The surface this nanobody covered was a stretch of helices on a Sel1 repeat family protein from Frankia canadensis, where asparagines and aspartates lay among leucines and alanines. The structures and outcomes described here came from a computational model, so they are plausible predictions that no experiment has checked.

Target sequence: MGDTDAMANLGLLLSTQWDPPDLAGARHWYERAADDGGHTGAMTNLGNLLADRWDPPDLPGARHWYERAAAVGDTDAMANLGLLLSTQWDPPDLAGARHWYERAAAVGDTDATANLGDRPRTT

Starting nanobody: DVQLVESGGGLVQAGGSLRVSCAASGRTSSIHATGWFRQAPGKEREFVAAIKTIGGSTYYADSVKGRFTISRDSAKNTVYLQMNSLKPEDTAVYYCAAQRYLYGDLLYIEALYDYWGQGTQVTVSS

Structure prediction before any mutation:
């Protein structure tokens, strides 16, 4: 387990299994995993923490971390960003939400059912 | 809001098969993963299987891998759990659950599920 994986796992432990949850501690360790190591899963989980668990929610912060994870191809972050923009943003950004849901669907649409995953790239 | 309703439970002999269903209604566009958990008498609820709405990735507990298959019918907003080669230790109440926000491959963590059904009983006799 790498150092950034351990940091991300500690963030998850503190936010989901600790009683009561230590959300500030979880945020700290997710931020270190994301900042120190570019840990994509930690970025997505940090977005979730800020949007759905933080009081009051930090929606600009959540959007920031989802966008970073989505930029490197994290389809979970794309879907979560779609949900954030359509249901929590004020006013809702429906065009943005559609964009991210379409990106997530495009990545997941055909790769599991077809022999197209190794399609040659053009140079 | 979202409601989840399980159906298809019942009594089946060991070695038999059963399919349980989870029908979602309400704001179903907010559901990004659906999972099955089960609770046997006197035991903690445990993860069984899950499926992501987008892309259809599936996840299984080791104890059911190869015997159970999870699938989704998007037109019906329904997730199925096909249970084959059933054993008496599969006897439990089976609960459907759904996540709004996705946490990568962490579909086995019960605390991350926002919506829960009331459960359906599956009984496997020897």
């Amino acid at each position: 387990m790498g150092d950034t994986d351990a940091m991300a796992n500690l963030g998850l432990l503190l936010s989901t299994q600790w009683d009561p949850p230590d959300l500030a501690g979880a945020r700290h360790w997710y931020e270190r995993a994301a900042d120190d190591g570019g840990h994509t899963g930690a970025m997505t989980n940090l977005g979730n923490l800020l949007a759905d668990r933080w009081d009051p929610p930090d929606l600009p912060g959540a959007r920031h971390w989802y966008e970073r994870a989505a930029a490197v191809g994290d389809t979970d972050a794309m879907a979560n960003l779609g949900l954030l923009l359509s249901t929590q943003w004020d006013p809702p950004d429906l065009a943005g939400a559609r964009h991210w849901y379409e990106r997530a669907a495009a990545v997941g649409d055909t790769d599991a059912t077809a022999n197209l995953g190794d399609r040659p790239r053009t140079t | 809001d979202v409601q989840l309703v399980e159906s298809g439970g019942g009594l089946v002999q060991a070695g038999g098969s059963l399919r349980v269903s989870c029908a979602a209604s309400g704001r179903t566009s907010s559901i990004h993963a659906t999972g099955w958990f089960r609770q046997a008498p006197g035991k903690e609820r445990e993860f069984v299987a899950a499926i992501k709405t987008i892309g259809g990735s599936t996840y299984y507990a080791d104890s059911v891998k190869g015997r159970f298959t999870i699938s989704r019918d998007s037109a019906k907003n329904t997730v199925y759990l096909q249970m084959n080669s059933l054993k008496p230790e599969d006897t439990a109440v089976y609960y459907c659950a759904a996540q709004r926000y996705l946490y990568g491959d962490l579909l086995y963590i019960e605390a991350l599920y926002d919506y829960w059904g009331q459960g359906t009983q599956v009984t496997v006799s020897s």

Residues were numbered sequentially along each chain, rather than by an antibody scheme. Every mutation was made in the binder, on the running best, and judged against it.

The first trial, Tyr108His in CDR3, scored about level with the starting design. Neither ring made a lasting contact with the target, and the tyrosine stayed.

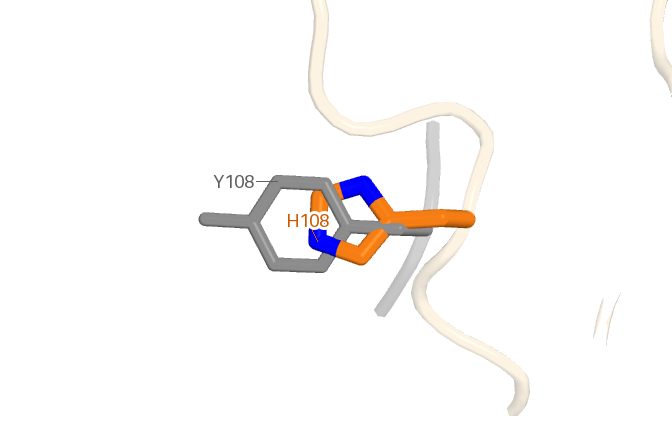
Tyr108His, with the old side chain gray and the new one orange; target residues, blue in these close-ups, are too distant to appear. Throughout, dashed lines are the polar contacts of just the one model drawn; the discussion ignores those that don't recur across predictions.

Gly104Ala, also in CDR3, was computed to be neutral and was not kept. The glycine backbone had hydrogen-bonded to target Asp76. In a shifted pose, the alanine backbone bonded to target Asn45 instead and the residue rested against Gly41, apparently an even exchange.

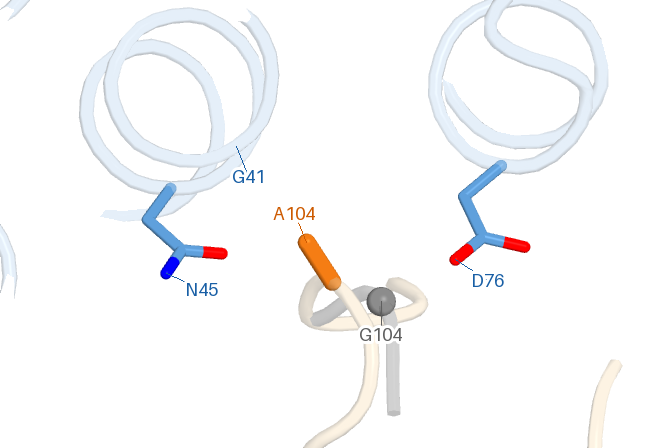
Gly104Ala beside target Gly41, Asn45 and Asp76.

Tyr101Asn scored below the running best. This CDR3 tyrosine had lain against target Asn48, Asp52, Tyr66, Asn80 and Leu83 while hydrogen-bonding to Gln88. Asparagine kept Asn48 and Asn80 and bonded to Asp52, but lost the rest as the pose moved. A small amide probably could not replace the broad ring.

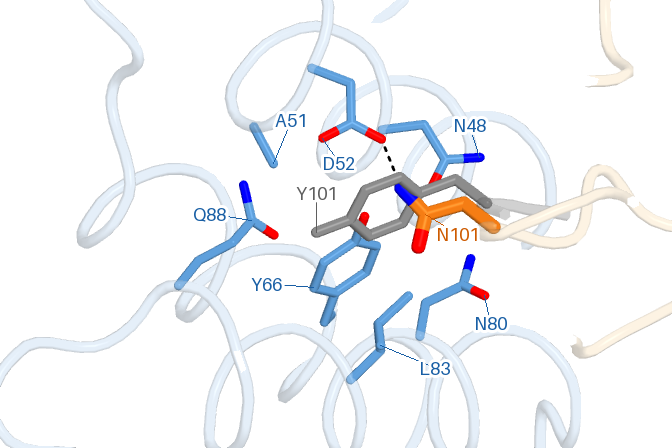
Tyr101Asn among target Asn48, Asp52, Tyr66, Asn80, Leu83 and Gln88.

Gly104Arg left the score essentially unchanged, so glycine remained. Like alanine, arginine traded the backbone bond to target Asp76 for one to Asn45 and touched Gly41. It also formed a salt bridge with target Asp74, which brought no net benefit, perhaps because exposed charges are already well satisfied by water.

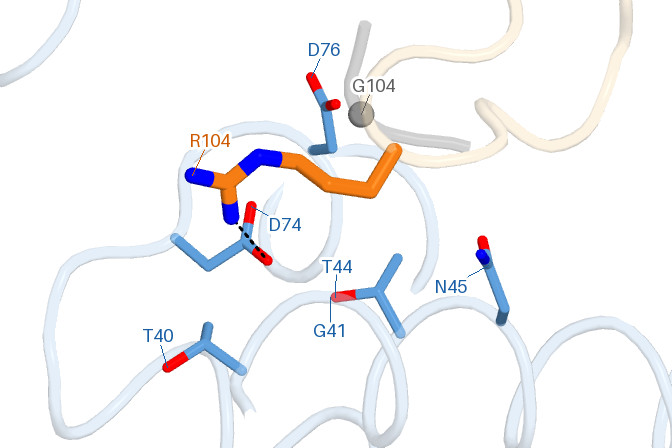
Gly104Arg near target Gly41, Asn45, Asp74 and Asp76.

Tyr101Ser was computed to be unfavorable. Serine hydrogen-bonded to target Asp52 but supplied none of the tyrosine's packing. As with asparagine, binder Asp114 was no longer close to the like-charged Asp52, yet that relief evidently did not make up for the missing ring.

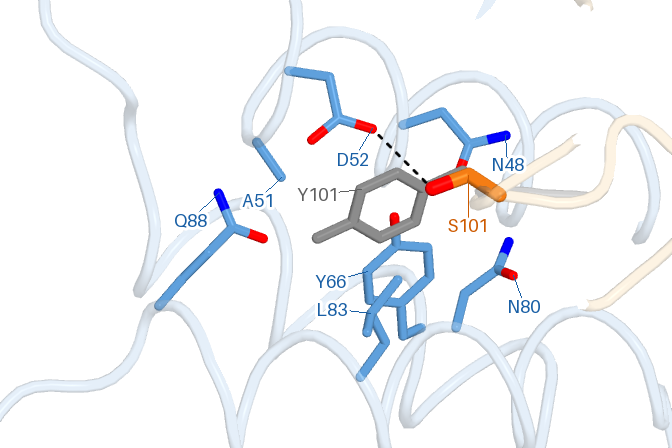
Tyr101Ser with target Asn48, Asp52, Tyr66, Leu83 and Gln88.

With Leu102Gly in CDR3, the design scored about the same, and leucine was retained. Packing against target Asp76 disappeared, but the backbone hydrogen bonds to Asn48 and Asn80 survived, as they need no side chain. The pose shifted, and binder His32 left target Ala79, Leu83 and Tyr101 for Asp76.

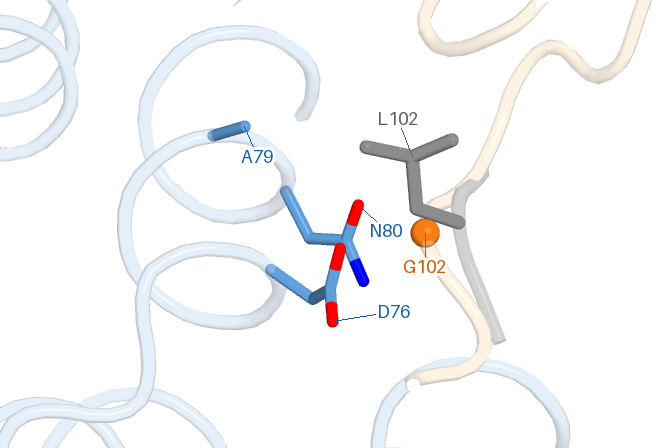
Leu102Gly next to target Asp76, Ala79 and Asn80.

Leu102Phe scored below the running best. It preserved the same backbone bonds and spread its packing from target Asp76 to Ala79, Asn80 and Asp111. Binder His32 lost its original partners, but that had also happened with glycine at no cost. The ring may instead have been a poor match for its largely polar surroundings.

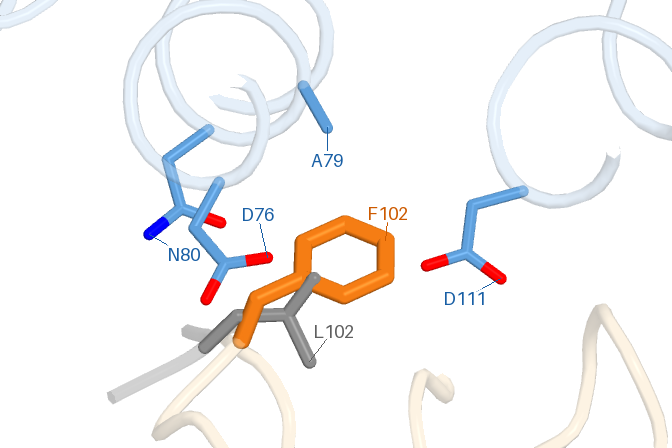
Leu102Phe against target Asp76, Ala79, Asn80 and Asp111.

For Tyr103Arg in CDR3, the computed effect was strongly unfavorable. The tyrosine had packed on target Asn45 and Asn48, whereas the arginine variant could not be placed reliably. A flat ring probably suited these amides better than a flexible, charged chain.

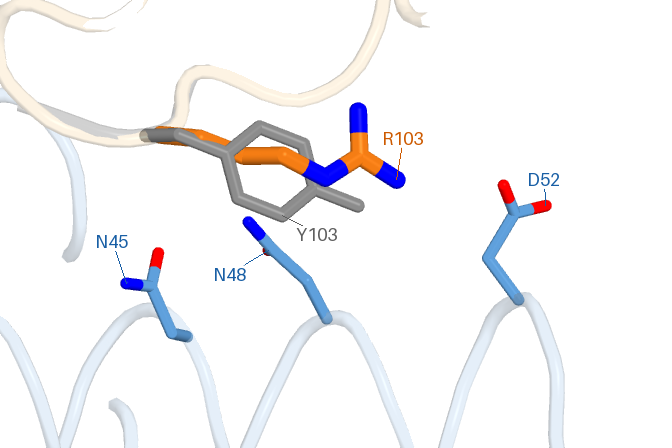
Tyr103Arg with target Asn45, Asn48 and Asp52.

Leu106Ile, further along CDR3, scored above the running best and replaced it. Both isomers made a nonpolar contact with target Leu12, and binder Arg100 now also touched target Leu83. Branching nearer the backbone may have adjusted the loop, though the contacts offered little explanation.

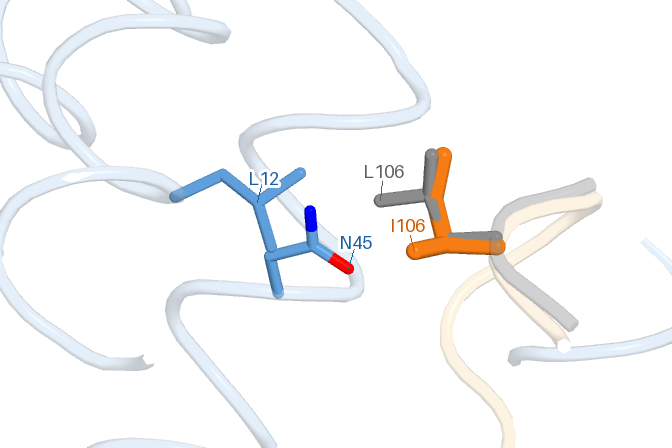
Leu106Ile near target Leu12 and Asn45.

Tyr101Met proved unfavorable in the model. Methionine packed only on target Asn48 and Asp52, giving up Tyr66, Asn80, Leu83 and the bond to Gln88, while binder Arg100 lost Leu83. A long hydrophobic chain seemed no substitute for a ring tipped with a hydroxyl.

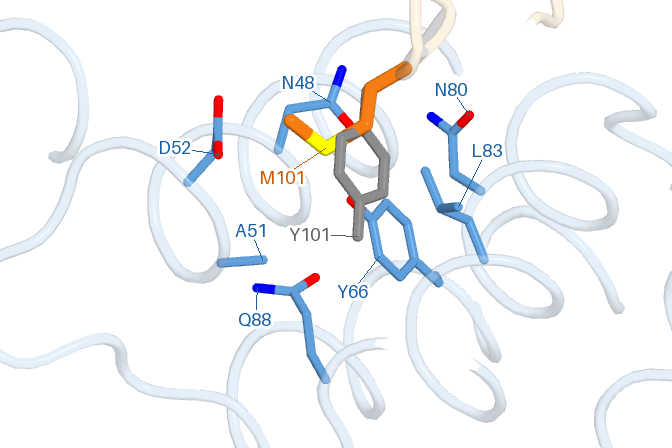
Tyr101Met amid target Asn48, Asp52, Tyr66, Asn80, Leu83 and Gln88.

His32Leu in CDR1 was computed to be favorable and joined Ile106 in the running best. Histidine had packed on target Ala79, Leu83 and Tyr101, hydrogen-bonding to the last. Leucine kept only Ala79 and Leu83, and binder Asp105 came near the like-charged target Asp76. A good fit between nonpolar side chains presumably outweighed these costs.

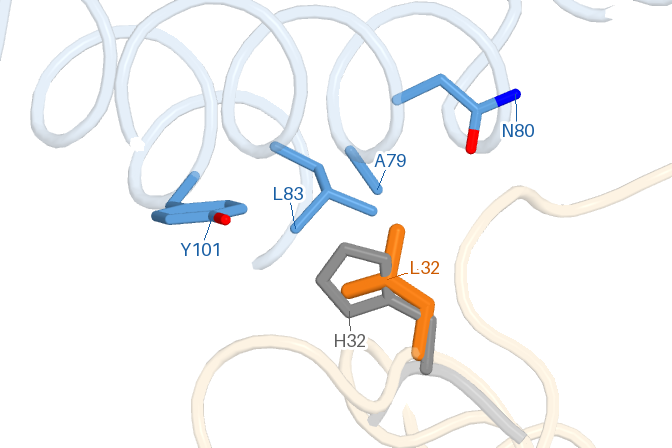
His32Leu facing target Ala79, Asn80, Leu83 and Tyr101.

Leu32Met scored far below the new running best. Where leucine had sat against target Ala79 and Leu83, methionine merely grazed them and target Tyr101. Both side chains are hydrophobic, so leucine's compact, branched shape probably mattered too.

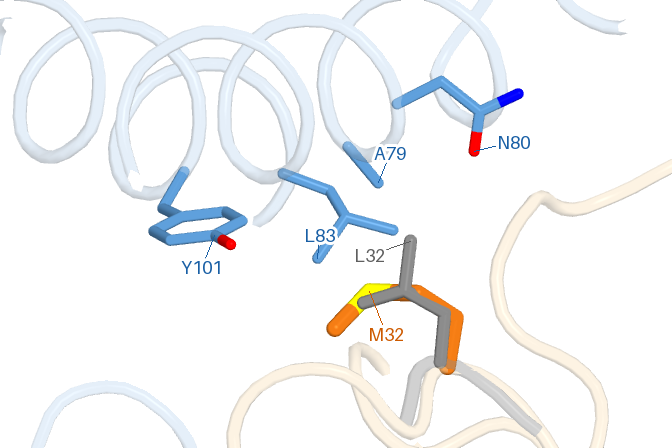
Leu32Met by target Ala79, Asn80, Leu83 and Tyr101.

Together, Ile106Leu, Leu107Phe and Tyr108His scored above the running best and were carried forward. Position 106 still packed on target Leu12, while 107 and 108 had no stable target contact before or after. Binder Tyr101 gained target Ala51, binder Tyr103 lost target Asn45, and binder Asp105 was no longer near target Asp76. Easing that repulsion may have helped, but no single mutation could be credited. On earlier designs, isoleucine had outscored leucine at 106 and Tyr108His alone had been neutral.

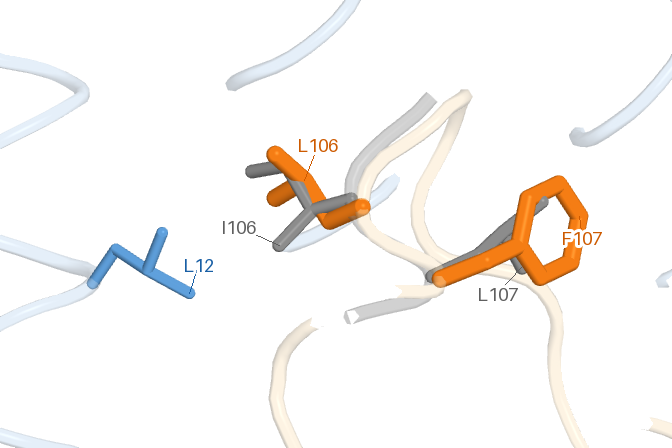
Ile106Leu and Leu107Phe, with target Leu12.

Leu102Ala was computed to be highly unfavorable, although alanine kept the backbone bonds to target Asn48 and Asn80 and the contact with Asp76. Binder Tyr101 lost target Asn48. As in the phenylalanine variant, binder Tyr103 bonded to target Asp52 and binder Ile109 reached target Thr16, suggesting a resettled loop. Since glycine had been tolerated in the starting design, neither side-chain size nor these contacts readily explained the large drop.

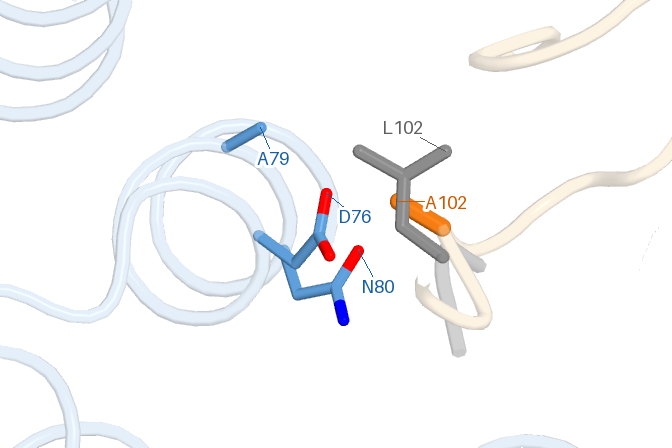
Leu102Ala beside target Asp76, Ala79 and Asn80.

The combination of Leu32Arg, Tyr101Ser and Leu112Tyr scored far below the running best, and the model found no dependable arrangement for the complex. It put a charge where leucine had met target Ala79 and Leu83, removed the extensively packed tyrosine, and enlarged a CDR3 residue that had only brushed target Thr16. Tyr101Ser had been unfavorable alone, but each mutation's share here was unknown.

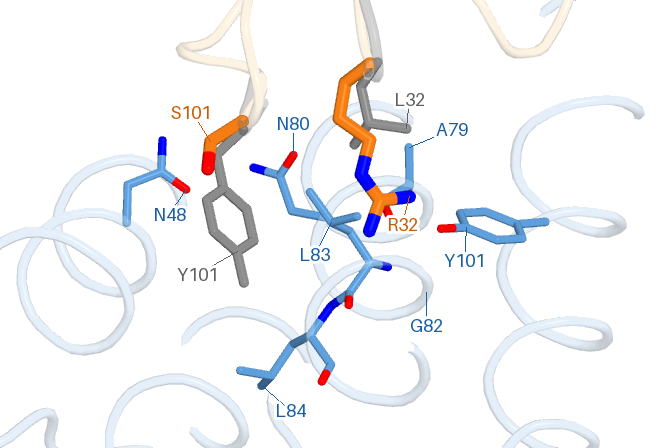
Tyr101Ser and Leu32Arg laid onto the earlier design's pose, near target Asn48, Ala79, Asn80, Leu83 and Tyr101.

Tyr103Pro scored below the running best. Tyrosine had rested on target Asn48, while proline made only glancing contact with Asn45, Asn48 and Asp76. As with arginine, losing the aromatic face was a plausible cause, and proline also restricts the backbone.

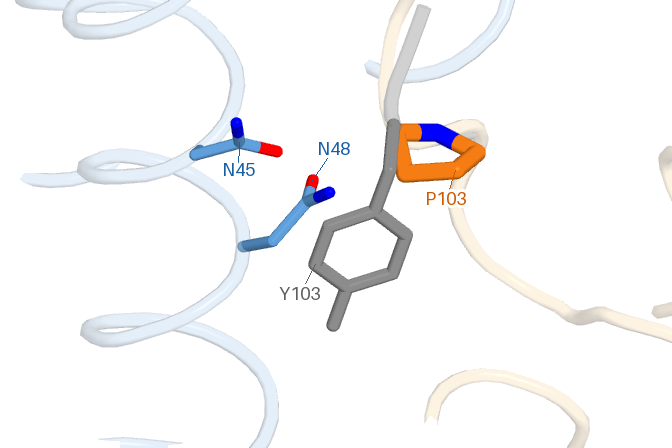
Tyr103Pro next to target Asn45 and Asn48.

Leu32Val, Ile54Leu and Arg100Val were jointly computed to be very unfavorable, leaving the binder's position uncertain. Beforehand, Leu32 had packed on target Ala79 and Leu83, Ile54 in CDR2 had packed on target Tyr101, Ala104 and Ala105, and Arg100 in CDR3 had formed a salt bridge with target Asp52. Shorter reach, altered branching or the lost charge could each have contributed.

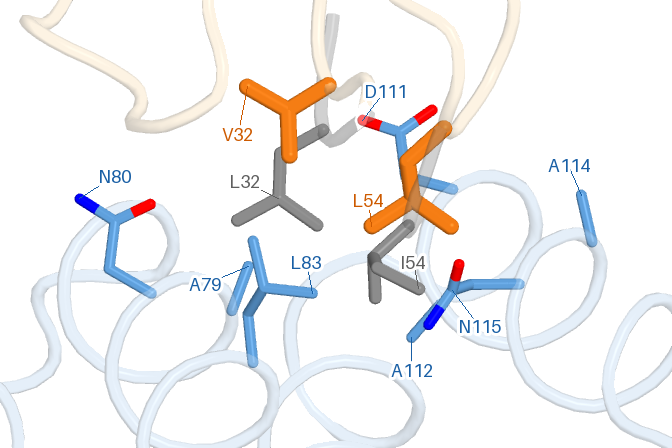
Ile54Leu and Leu32Val, with target residues including Ala79, Leu83, Asp111 and Asn115.

Tyr101His scored well below the running best, a large loss. Histidine still packed on target Asn48, Asp52, Asn80 and Leu83 and hydrogen-bonded to Asp52, but missed Ala51, Tyr66, Leu84 and Gln88. Aromatic character alone seemed insufficient without tyrosine's reach and hydroxyl.

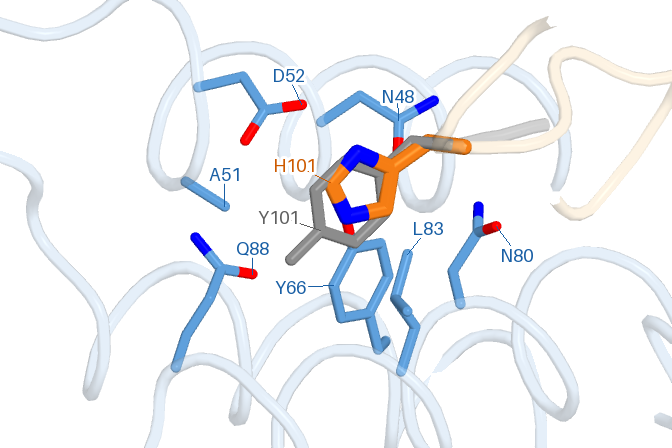
Tyr101His among target Asn48, Ala51, Asp52, Tyr66, Asn80, Leu83 and Gln88.

The best design overall carried His32Leu, Leu107Phe and Tyr108His, with position 106 back at leucine. It scored far above the start, and its interface was predicted with confidence.

Final nanobody: DVQLVESGGGLVQAGGSLRVSCAASGRTSSILATGWFRQAPGKEREFVAAIKTIGGSTYYADSVKGRFTISRDSAKNTVYLQMNSLKPEDTAVYYCAAQRYLYGDLFHIEALYDYWGQGTQVTVSS

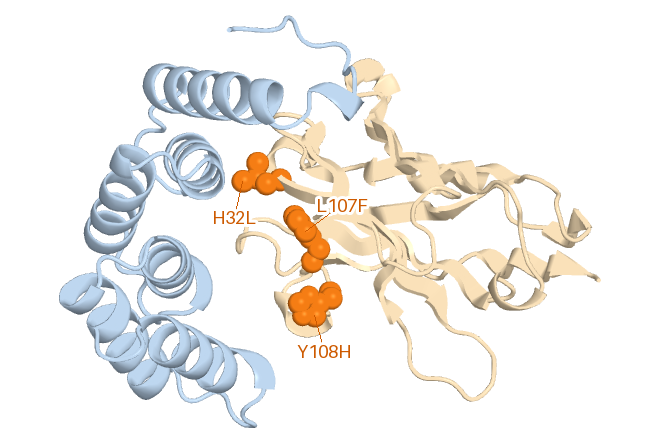
The final complex, with the target pale blue, the binder pale orange and side chains that differ from the start as orange spheres.

Against this target, the predictions favored tyrosine at binder position 101, spanning the patch from target Asn48 to Leu84 and bonding to Gln88. They also favored a second tyrosine at 103 against target Asn48, and leucine at 32 against target Ala79 and Leu83. The backbone at 102 bonded to target Asn48 and Asn80, with leucine the safest side chain, while leucine or isoleucine at 106 covered target Leu12. Position 104 accepted glycine, alanine or arginine. Binder Lys52 and Arg100 paired with target Asp76 and Asp52, respectively, and binder Ile54 added nonpolar packing, though none of these was tested alone.

The predictions argued against asparagine, serine, methionine or histidine at 101, arginine or proline at 103, methionine at 32, and phenylalanine or alanine at 102. Extra hydrogen bonds or salt bridges did not by themselves raise the score, and side chains shaped to fit their patch generally fared better in the model.